# Substitutions in a nanobody against an Emticicia LytTR regulator

The target was a LytTR family transcriptional regulator from Emticicia.

Target sequence: MKTIRISKKDISPQEILYLESQGNYTMVYLNGNRKTLSSRTLQIFEEKLKDYNFFRVNRSHIVNFAAIEWLSTSCKDMCILLKSAEQFSISRRRRKLLSNIKR

Starting nanobody, numbered sequentially along the chain: QVQLQESGGGLVQPGGSLRLSCAASGSISSVSMMGWYRQTPGNQRELVATIVSNGTIKYADSLKGRFTISRENAENTVYLQMNSLKPEDTAIYYCKYAVRANRDRYRPYWGQGTQVTVSS

Predicted starting complex, target first:
Amino acid sequence: MKTIRISKKDISPQEILYLESQGNYTMVYLNGNRKTLSSRTLQIFEEKLKDYNFFRVNRSHIVNFAAIEWLSTSCKDMCILLKSAEQFSISRRRRKLLSNIKR
Amino acid sequence: QVQLQESGGGLVQPGGSLRLSCAASGSISSVSMMGWYRQTPGNQRELVATIVSNGTIKYADSLKGRFTISRENAENTVYLQMNSLKPEDTAIYYCKYAVRANRDRYRPYWGQGTQVTVSS
Repeated sequence: MKTIRISKKDISPQEILYLESQGNYTMVYLNGNRKTLSSRTLQIFEEKLKDYNFFRVNRSHIVNFAAIEWLSTSCKDMCILLKSAEQFSISRRRRKLLSNIKR
Repeated sequence: QVQLQESGGGLVQPGGSLRLSCAASGSISSVSMMGWYRQTPGNQRELVATIVSNGTIKYADSLKGRFTISRENAENTVYLQMNSLKPEDTAIYYCKYAVRANRDRYRPYWGQGTQVTVSS
């Protein structure tokens, strides 16, 4: 079983849709409209999730590849659209990394 | 205070066509994307089509090219032309605008939905 520990819960990475920095905390958004708040920073989650297809798309967000509807690295408003309809910008520094992902 | 209003839904026989339109009331700045989603009971909303402010279009992978999204360049109005309608296209159709909220994320605005029913 592949799980990671978040706020005293064992959570499968496949359940995670995206993560959002909220001040000193990270909100972890899960499928089924569930969420959990962690006292760990987004940077710590980036490391914890490095072996799972998650991508830091900007200063405030890490996104599960499986949750992506459309990754637009070629348009003027460089952005990512999730299947759940959330939409985030892609920072310029991270655009190159994401463009290496076949879409 | 932006509100979106869909129109053009209704009852149609299989093989028929409908054209949905969506107009914004109120003042809306820099719209990043406009689009259409649909929802059947018990399921999540799913993307139908979206159009970026620069004209780039994305259709849901599950569509077979029966639907065409378009926009009015001078107005924030988006259309969905639906041809060769099938019973599985029966759903509530929602328009969505996305407006930049800050450097990192966008805020969605949703319409109230218009019912499309394809029935013999």

All structures and binding effects described here were computed, and none was measured.

## Ser32Arg/Ala98Thr

Owing to Ser32Arg/Ala98Thr, the complex was predicted to weaken relative to the starting design, which remained the reference. In CDR1, Ser32 had hydrogen-bonded to target Gln87, whereas Arg32 only grazed target Asp77. Thr98 in CDR3 rested against Gln87 more fully than alanine had, but this apparently did not make up for the lost bond.

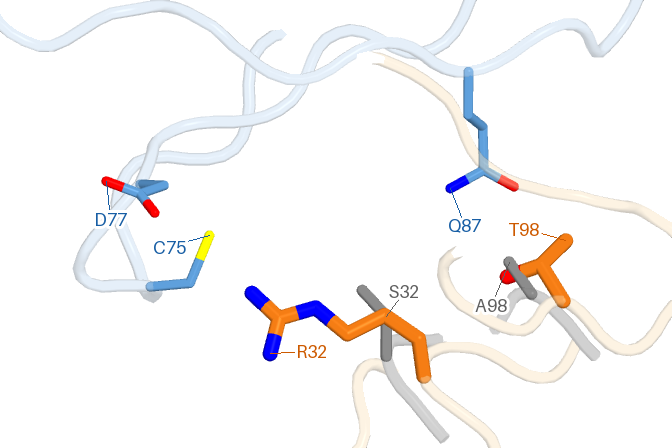
Ser32Arg/Ala98Thr, with old side chains in gray, new ones in orange, and target Cys75, Asp77 and Gln87 in blue. The close-ups each come from a single predicted structure, whose polar contacts are dashed; the text follows the consensus of the predictions, so the two can differ.

## Asp104His/Tyr106Lys

The Asp104His/Tyr106Lys mutant showed greatly reduced predicted binding. In the reference, these CDR3 residues paired backbone to backbone with a target strand, Asp104 with Ser89 and Tyr106 with Gln87. Asp104 also hydrogen-bonded to target Asn58 and Ser60, while Tyr106 lay across target Gln87, Phe88 and Ser89. The mutant could not be placed reliably, perhaps because the new side chains no longer supported this pairing.

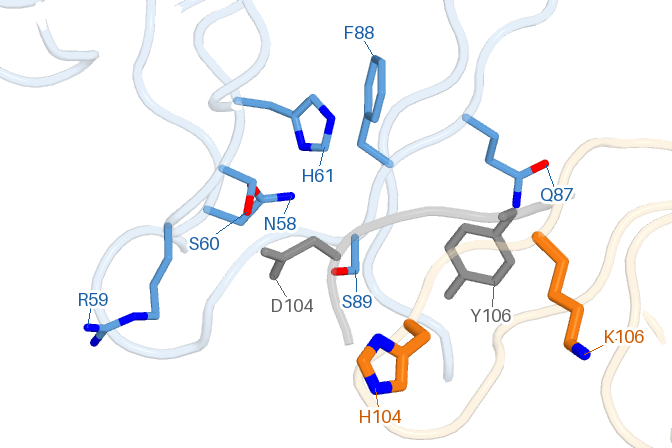
Asp104His/Tyr106Lys laid onto the reference pose, near target Asn58, Ser60, Gln87 and Ser89.

## Asp104Glu/Tyr106Asn

Predicted binding after Asp104Glu/Tyr106Asn was far worse than that of the reference, again without a dependable pose. Glutamate kept the negative charge on a longer side chain, while asparagine replaced the ring with a small amide. Preserving the charge at binder position 104 was therefore not enough in this pair.

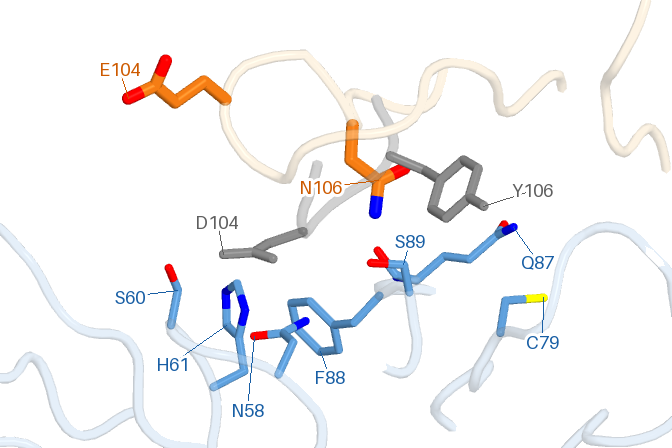
Asp104Glu/Tyr106Asn laid onto the reference pose, near target Asn58, Ser60, Gln87 and Ser89.

## Ser53Arg/Tyr106Val

Judged against the reference, the Ser53Arg/Tyr106Val mutant's modelled hold was much looser, and its placement was uncertain. Ser53 in CDR2 had made no lasting target contact. Valine is hydrophobic but short, and probably could not cover the target strand as Tyr106 had, although the added arginine may also have interfered.

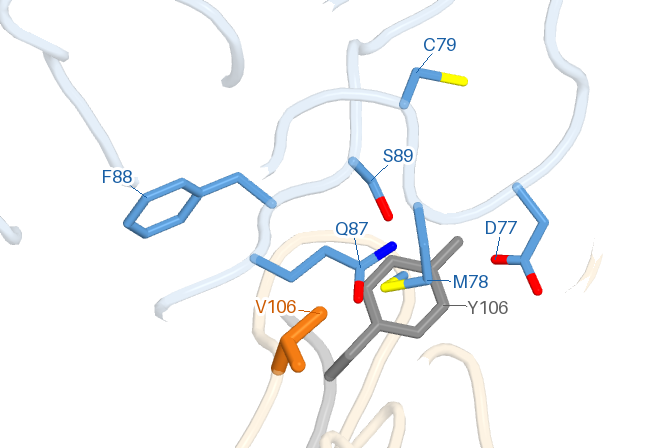
Tyr106Val with target Met78, Gln87, Phe88 and Ser89.

## Ser32His/Tyr106Gln

With Ser32His/Tyr106Gln, the complex was predicted to weaken sharply. Both original residues had hydrogen-bonded to target Gln87, so the pair may have disturbed that site from CDR1 and CDR3 at once. No trustworthy pose emerged to show what the new side chains did.

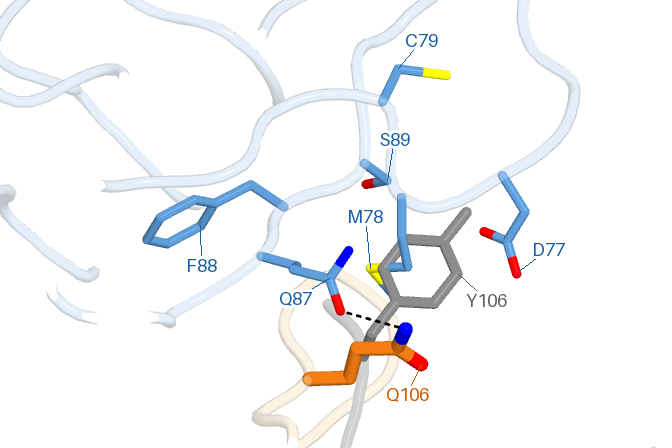
Tyr106Gln with target Met78, Gln87, Phe88 and Ser89.

## Met33Asn/Asn54Pro

The Met33Asn/Asn54Pro mutant showed improved predicted binding and became the reference. Met33 in CDR1 had leaned on target Trp70 and Gln87, whereas Asn33 only brushed Gln87. Pro54 in CDR2 gave up faint contacts with target Cys75 and Lys76.

The pose shifted. Binder Val52 gained contact with target Leu81 and a backbone hydrogen bond to Gln87, and binder Tyr106 reached target Met78. The hydrogen bonds from binder Ser32 and Lys96 were lost, as was Thr50's contact with target Trp70. A smaller residue at 33 and a stiffer CDR2 may have allowed better seating, but neither substitution was tested alone.

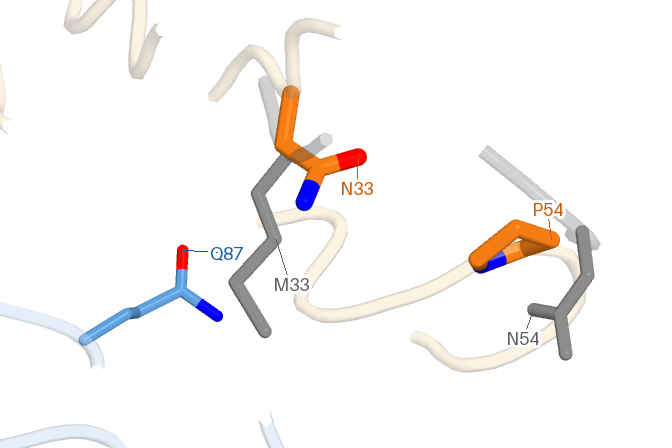
Met33Asn/Asn54Pro with target Gln87, the old binder laid onto the new pose.

## Ala98Phe/Pro108Ser

Computed binding after Ala98Phe/Pro108Ser was far worse than that of the new reference. Phe98 met target Leu81, Ala85 and Gln87, where alanine had only skimmed Gln87, but Ser108 in CDR3 lost proline's contacts with target Ala85 and Glu86. The pose moved, bringing binder Thr56 to target Ser74 and undoing the recent gains at Val52 and Tyr106. The bulky ring may have displaced the binder, or losing proline may have loosened CDR3.

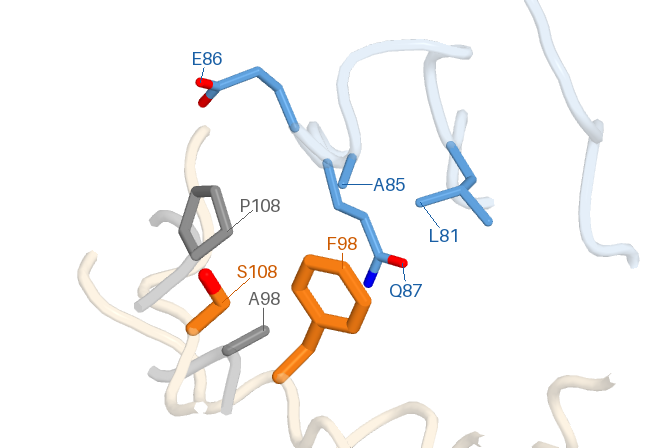
Ala98Phe/Pro108Ser with target Leu81, Ala85, Glu86 and Gln87.

## Val52Thr/Tyr106Asp

Against the reference, the Val52Thr/Tyr106Asp mutant's predicted hold was much looser, with no reliable pose. Val52 had sat against target Trp70 and Leu81, and Tyr106 against target Met78 and Gln87. Threonine roughly preserves valine's shape, so placing a short, charged aspartate beside methionine seemed the likelier problem.

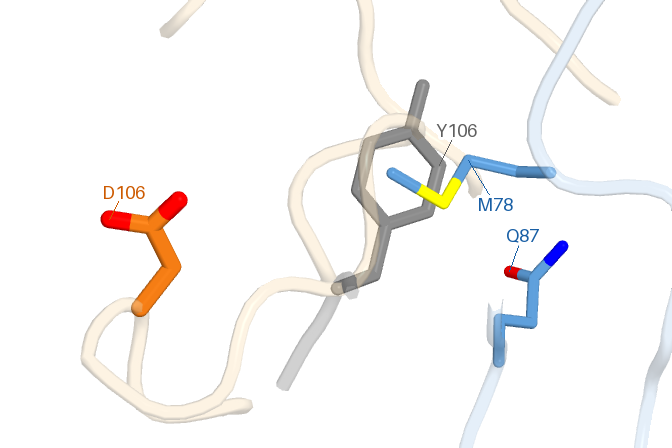
Tyr106Asp laid onto the reference pose, beside target Met78 and Gln87.

## Arg100Asn/Tyr106Phe

Owing to Arg100Asn/Tyr106Phe, the modelled complex weakened. Phe106 kept tyrosine's contacts with target Met78 and Gln87, including the backbone bond. Asn100 in CDR3, however, lost arginine's salt bridge to target Asp77 and its contact with Met78, and binder Val52 left target Leu81. The missing charge pair was a plausible cause.

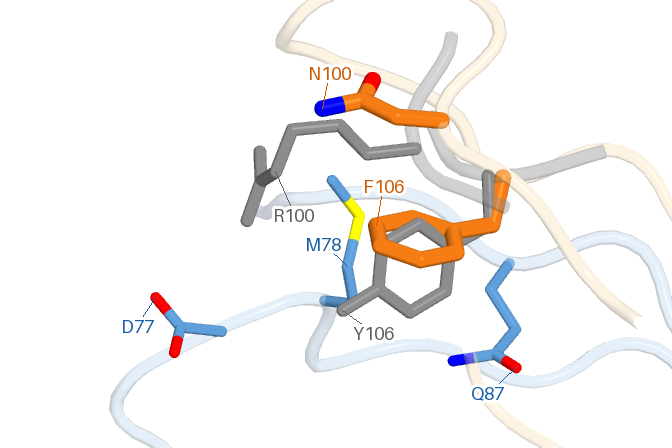
Arg100Asn/Tyr106Phe with target Asp77, Met78 and Gln87.

## Arg105Leu/Pro108Tyr

The Arg105Leu/Pro108Tyr mutant showed severely reduced predicted binding and could not be positioned with confidence. Arg105 in CDR3 had formed salt bridges with target Glu20 and Glu86 while lying against His61 and Phe88. Leucine cannot pair with those acids, and tyrosine may have fitted poorly where Pro108 had met target Ala85 and Glu86.

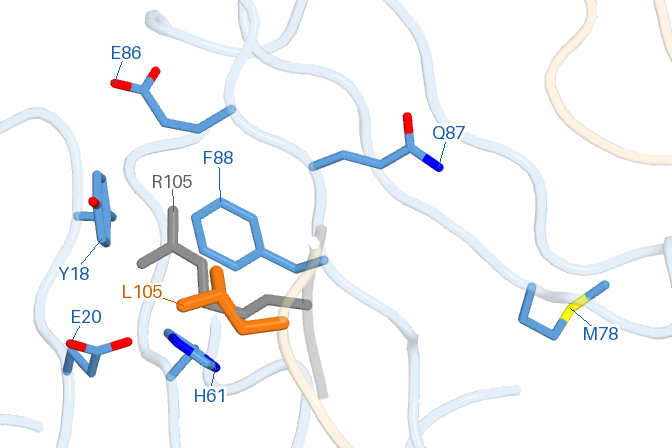
Arg105Leu with target Glu20, His61, Glu86 and Phe88.

## Val52Phe/Thr56Asp

Predicted binding after Val52Phe/Thr56Asp was on par with that of the reference, which was kept. Phe52 stayed on target Trp70 and traded Leu81 and the Gln87 bond for Ser72, Cys75 and Cys79. In CDR2, Asp56 replaced threonine's packing against target Trp70 with hydrogen bonds to Trp70, Ser72 and Ser74. CDR3 both gained and lost contacts, and the exchanges appeared to cancel.

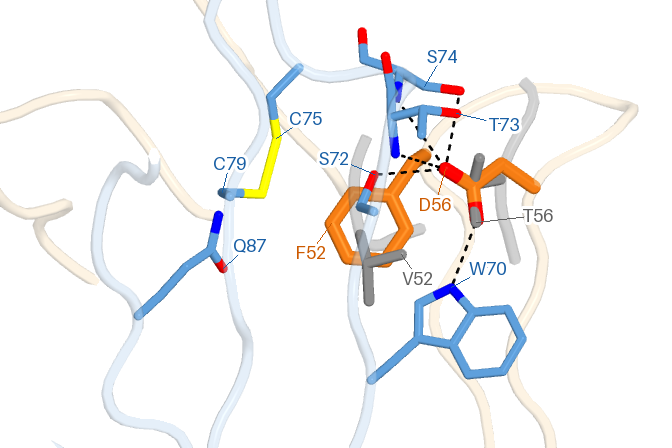
Val52Phe/Thr56Asp with target Trp70, Ser72, Ser74 and Cys75, the old binder laid onto the new pose.

## Val52Thr/Arg105Gln

Judged against the reference, the Val52Thr/Arg105Gln mutant's computed hold was neither firmer nor looser, and it was not carried forward. Thr52 retained only target Trp70. Gln105 lost the salt bridges but stayed against target His61 and Phe88 and hydrogen-bonded to Tyr18 and His61, while binder Arg107 gained a bond to target Tyr29. Neutral hydrogen bonds could apparently stand in for the charge pairs.

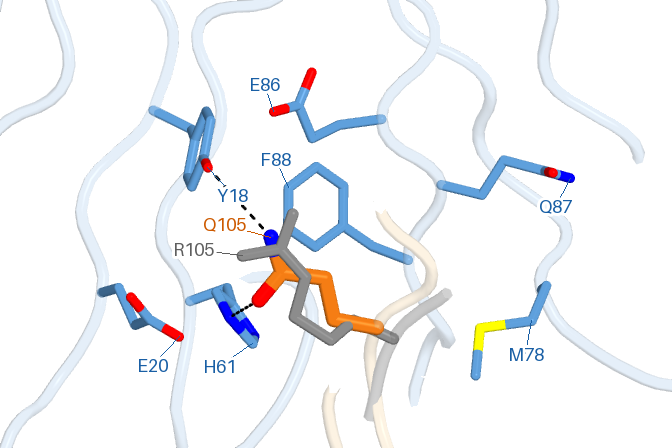
Arg105Gln with target Tyr18, Glu20, His61 and Phe88.

## Thr56Phe/Tyr106Ser

With Thr56Phe/Tyr106Ser, the complex was expected to weaken greatly, and no credible pose was found. Phenylalanine might in principle extend Thr56's contact with target Trp70, but nothing confirmed this. Serine was probably too small to replace Tyr106 against target Met78 and Gln87.

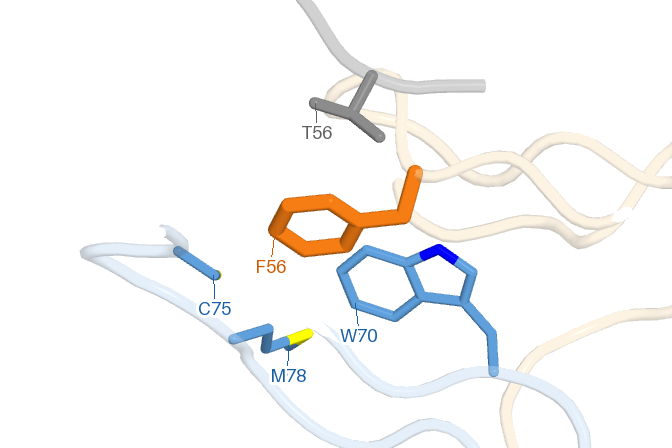
Thr56Phe with target Trp70, Cys75 and Met78.

## Asn33Pro/Tyr106Phe

The Asn33Pro/Tyr106Phe mutant showed essentially unchanged predicted binding, so the reference stood. Pro33, like asparagine, only grazed target Gln87. Phe106 kept the packing and backbone bond with Gln87 and touched target Cys79 instead of Met78. Although contacts shifted elsewhere too, this suggested that the ring at 106 mattered more than its hydroxyl.

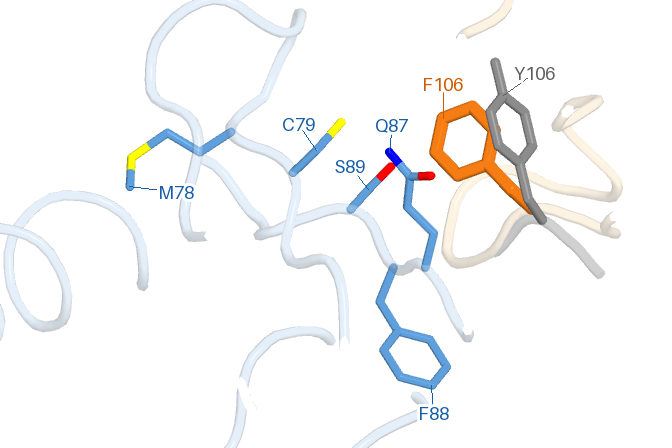
Tyr106Phe with target Met78, Cys79 and Gln87.

## Asn102Ser/Arg105Lys

Predicted binding after Asn102Ser/Arg105Lys was better than that of the reference, and this mutant took its place. Position 102 in CDR3 scarcely reached target Met78 before or after. Lys105 kept the salt bridge to target Glu20 and the contact with Phe88, gave up Glu86 and His61, and both packed against and hydrogen-bonded to Tyr18.

Binder Asp104 engaged target Ser89 more closely, while binder Val52, Thr56 and Arg103 lost contacts. Lysine's compact charged tip may have suited the site between target Tyr18 and Glu20, though its effect was not separated from that of Ser102.

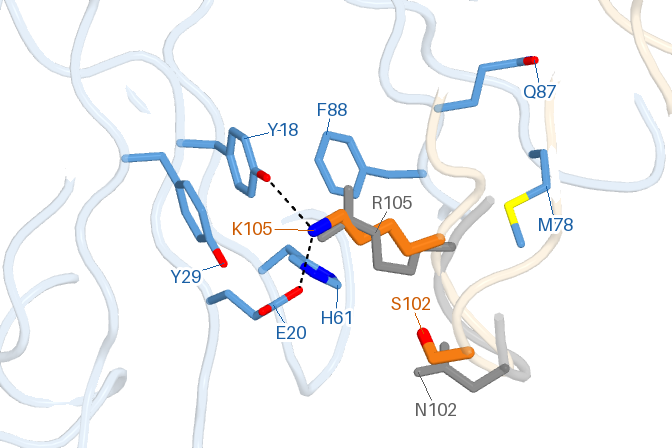
Asn102Ser/Arg105Lys with target Tyr18, Glu20, Met78 and Phe88.

## Lys105Arg/Pro108Ser

Compared with the new reference, the Lys105Arg/Pro108Ser mutant's predicted hold was much looser. Arg105 kept lysine's partners and regained target Glu86, but Ser108 retained only a trace of proline's contact with target Ala85. Binder Val52 lost its bond to target Gln87, and Asp104 loosened from target Ser89 while bonding to Ser60. Since arginine had served in earlier references, the loss of proline probably contributed.

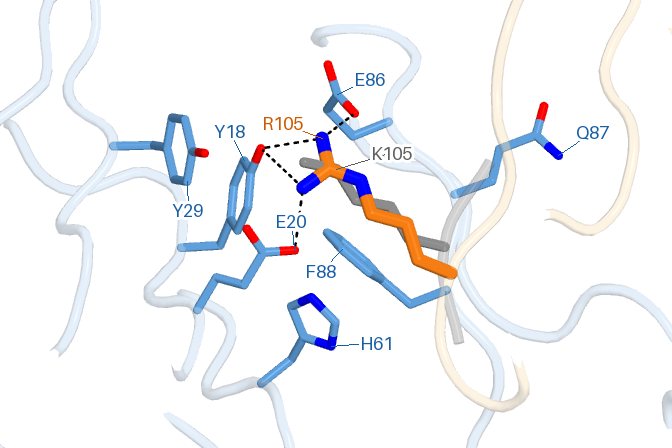
Lys105Arg with target Tyr18, Glu20, Glu86 and Phe88.

## Arg100Asp/Lys105Arg

Owing to Arg100Asp/Lys105Arg, the complex was predicted to weaken drastically, leaving its geometry unresolved. Arg100 had paired with target Asp77, so aspartate there probably turned attraction into repulsion. Giving up Lys105 beside target Tyr18 and Glu20 may have added to the cost.

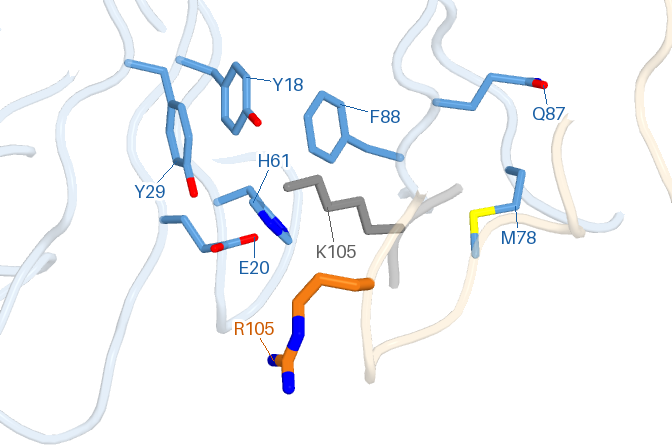
Lys105Arg laid onto the reference pose, near target Tyr18, Glu20 and Phe88.

## Asp104Gly/Tyr106Asp

The Asp104Gly/Tyr106Asp mutant showed greatly reduced computed binding. The backbone bonds to target Ser89 and Gln87 survived, but Gly104 no longer packed against target Asn58 and Ser89, nor Asp106 against target Met78 and Gln87. Backbone pairing seemed insufficient without the side chains, and glycine may also have made the loop more mobile.

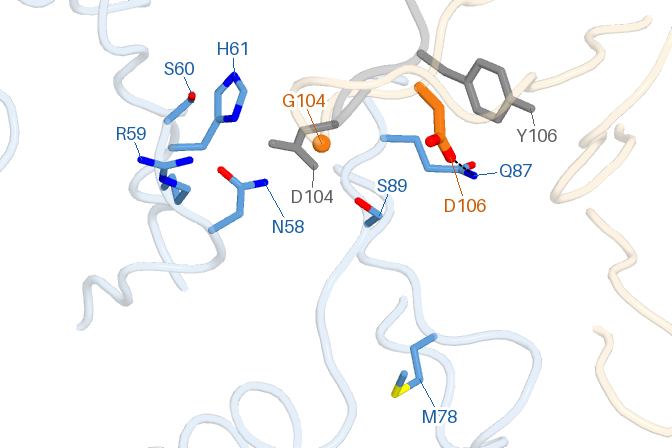
Asp104Gly/Tyr106Asp with target Asn58, Met78, Gln87 and Ser89.

## Thr50Gln/Tyr106Asn

Predicted binding after Thr50Gln/Tyr106Asn was far worse than that of the reference. Gln50 in CDR2 settled against target Leu81, which threonine had hardly reached, and both new residues added hydrogen bonds to target Gln87. Asn106 kept target Met78 and the backbone bond but lost the ring's packing against Gln87, and binder Val52 lost its own bond there. These mixed changes did not readily explain so large a drop.

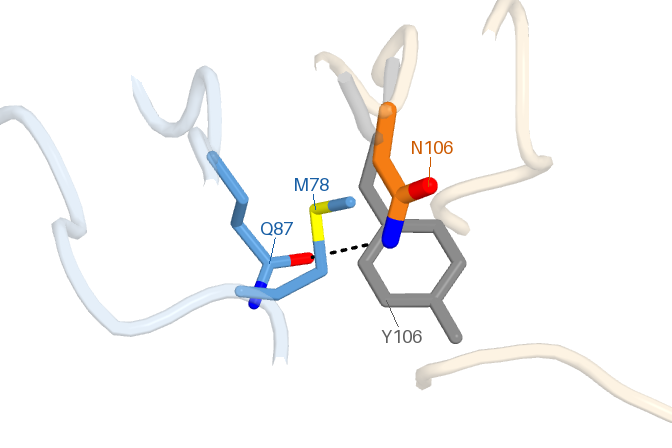
Tyr106Asn with target Met78 and Gln87.

## Met33Asn/Asn54Pro/Asn102Ser/Arg105Lys

The best design carried Met33Asn/Asn54Pro/Asn102Ser/Arg105Lys and was predicted to bind far better than the start. Its interface was modelled with confidence, and in that model binder Asn33 hydrogen-bonded to target Gln87.

Final sequence: QVQLQESGGGLVQPGGSLRLSCAASGSISSVSNMGWYRQTPGNQRELVATIVSPGTIKYADSLKGRFTISRENAENTVYLQMNSLKPEDTAIYYCKYAVRASRDKYRPYWGQGTQVTVSS

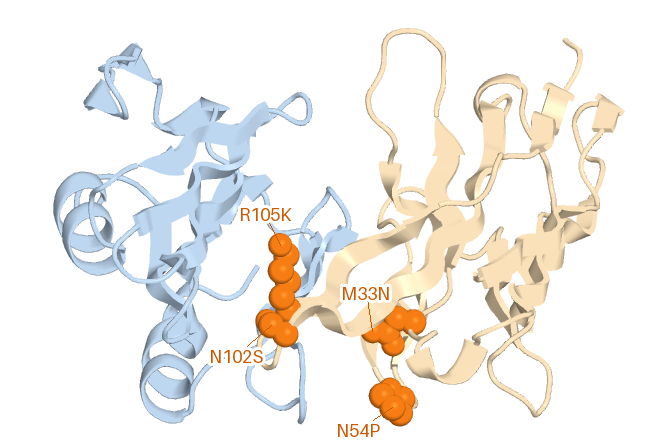
The whole final complex, with the target in pale blue, the binder in pale orange, and side chains that differ from the start as orange spheres.

The predictions favored a CDR3 paired with the target's Gln87–Ser89 strand and supported by its side chains. Binder position 106 appeared to need an aromatic ring, and Asp104 fitted against target Asn58 and Ser89, although it was never varied independently of 106. Position 105 suited a long hydrogen-bond donor near target Tyr18 and Glu20, with lysine in the best design. Arg100 supplied a positive charge opposite target Asp77, and Pro108 rested on target Ala85 and Glu86.

Outside CDR3, the models favored Asn33 together with Pro54. Binder Val52 and Lys58 covered target Trp70, a region that tolerated some change at binder positions 52 and 56. Framework Tyr37 and Trp110 met target Ala85, and Leu47 met target Glu69.

The predictions disfavored every pair that removed the ring at 106, the positive charge at 100 or the proline at 108. Additional contacts elsewhere did not compensate in those mutants.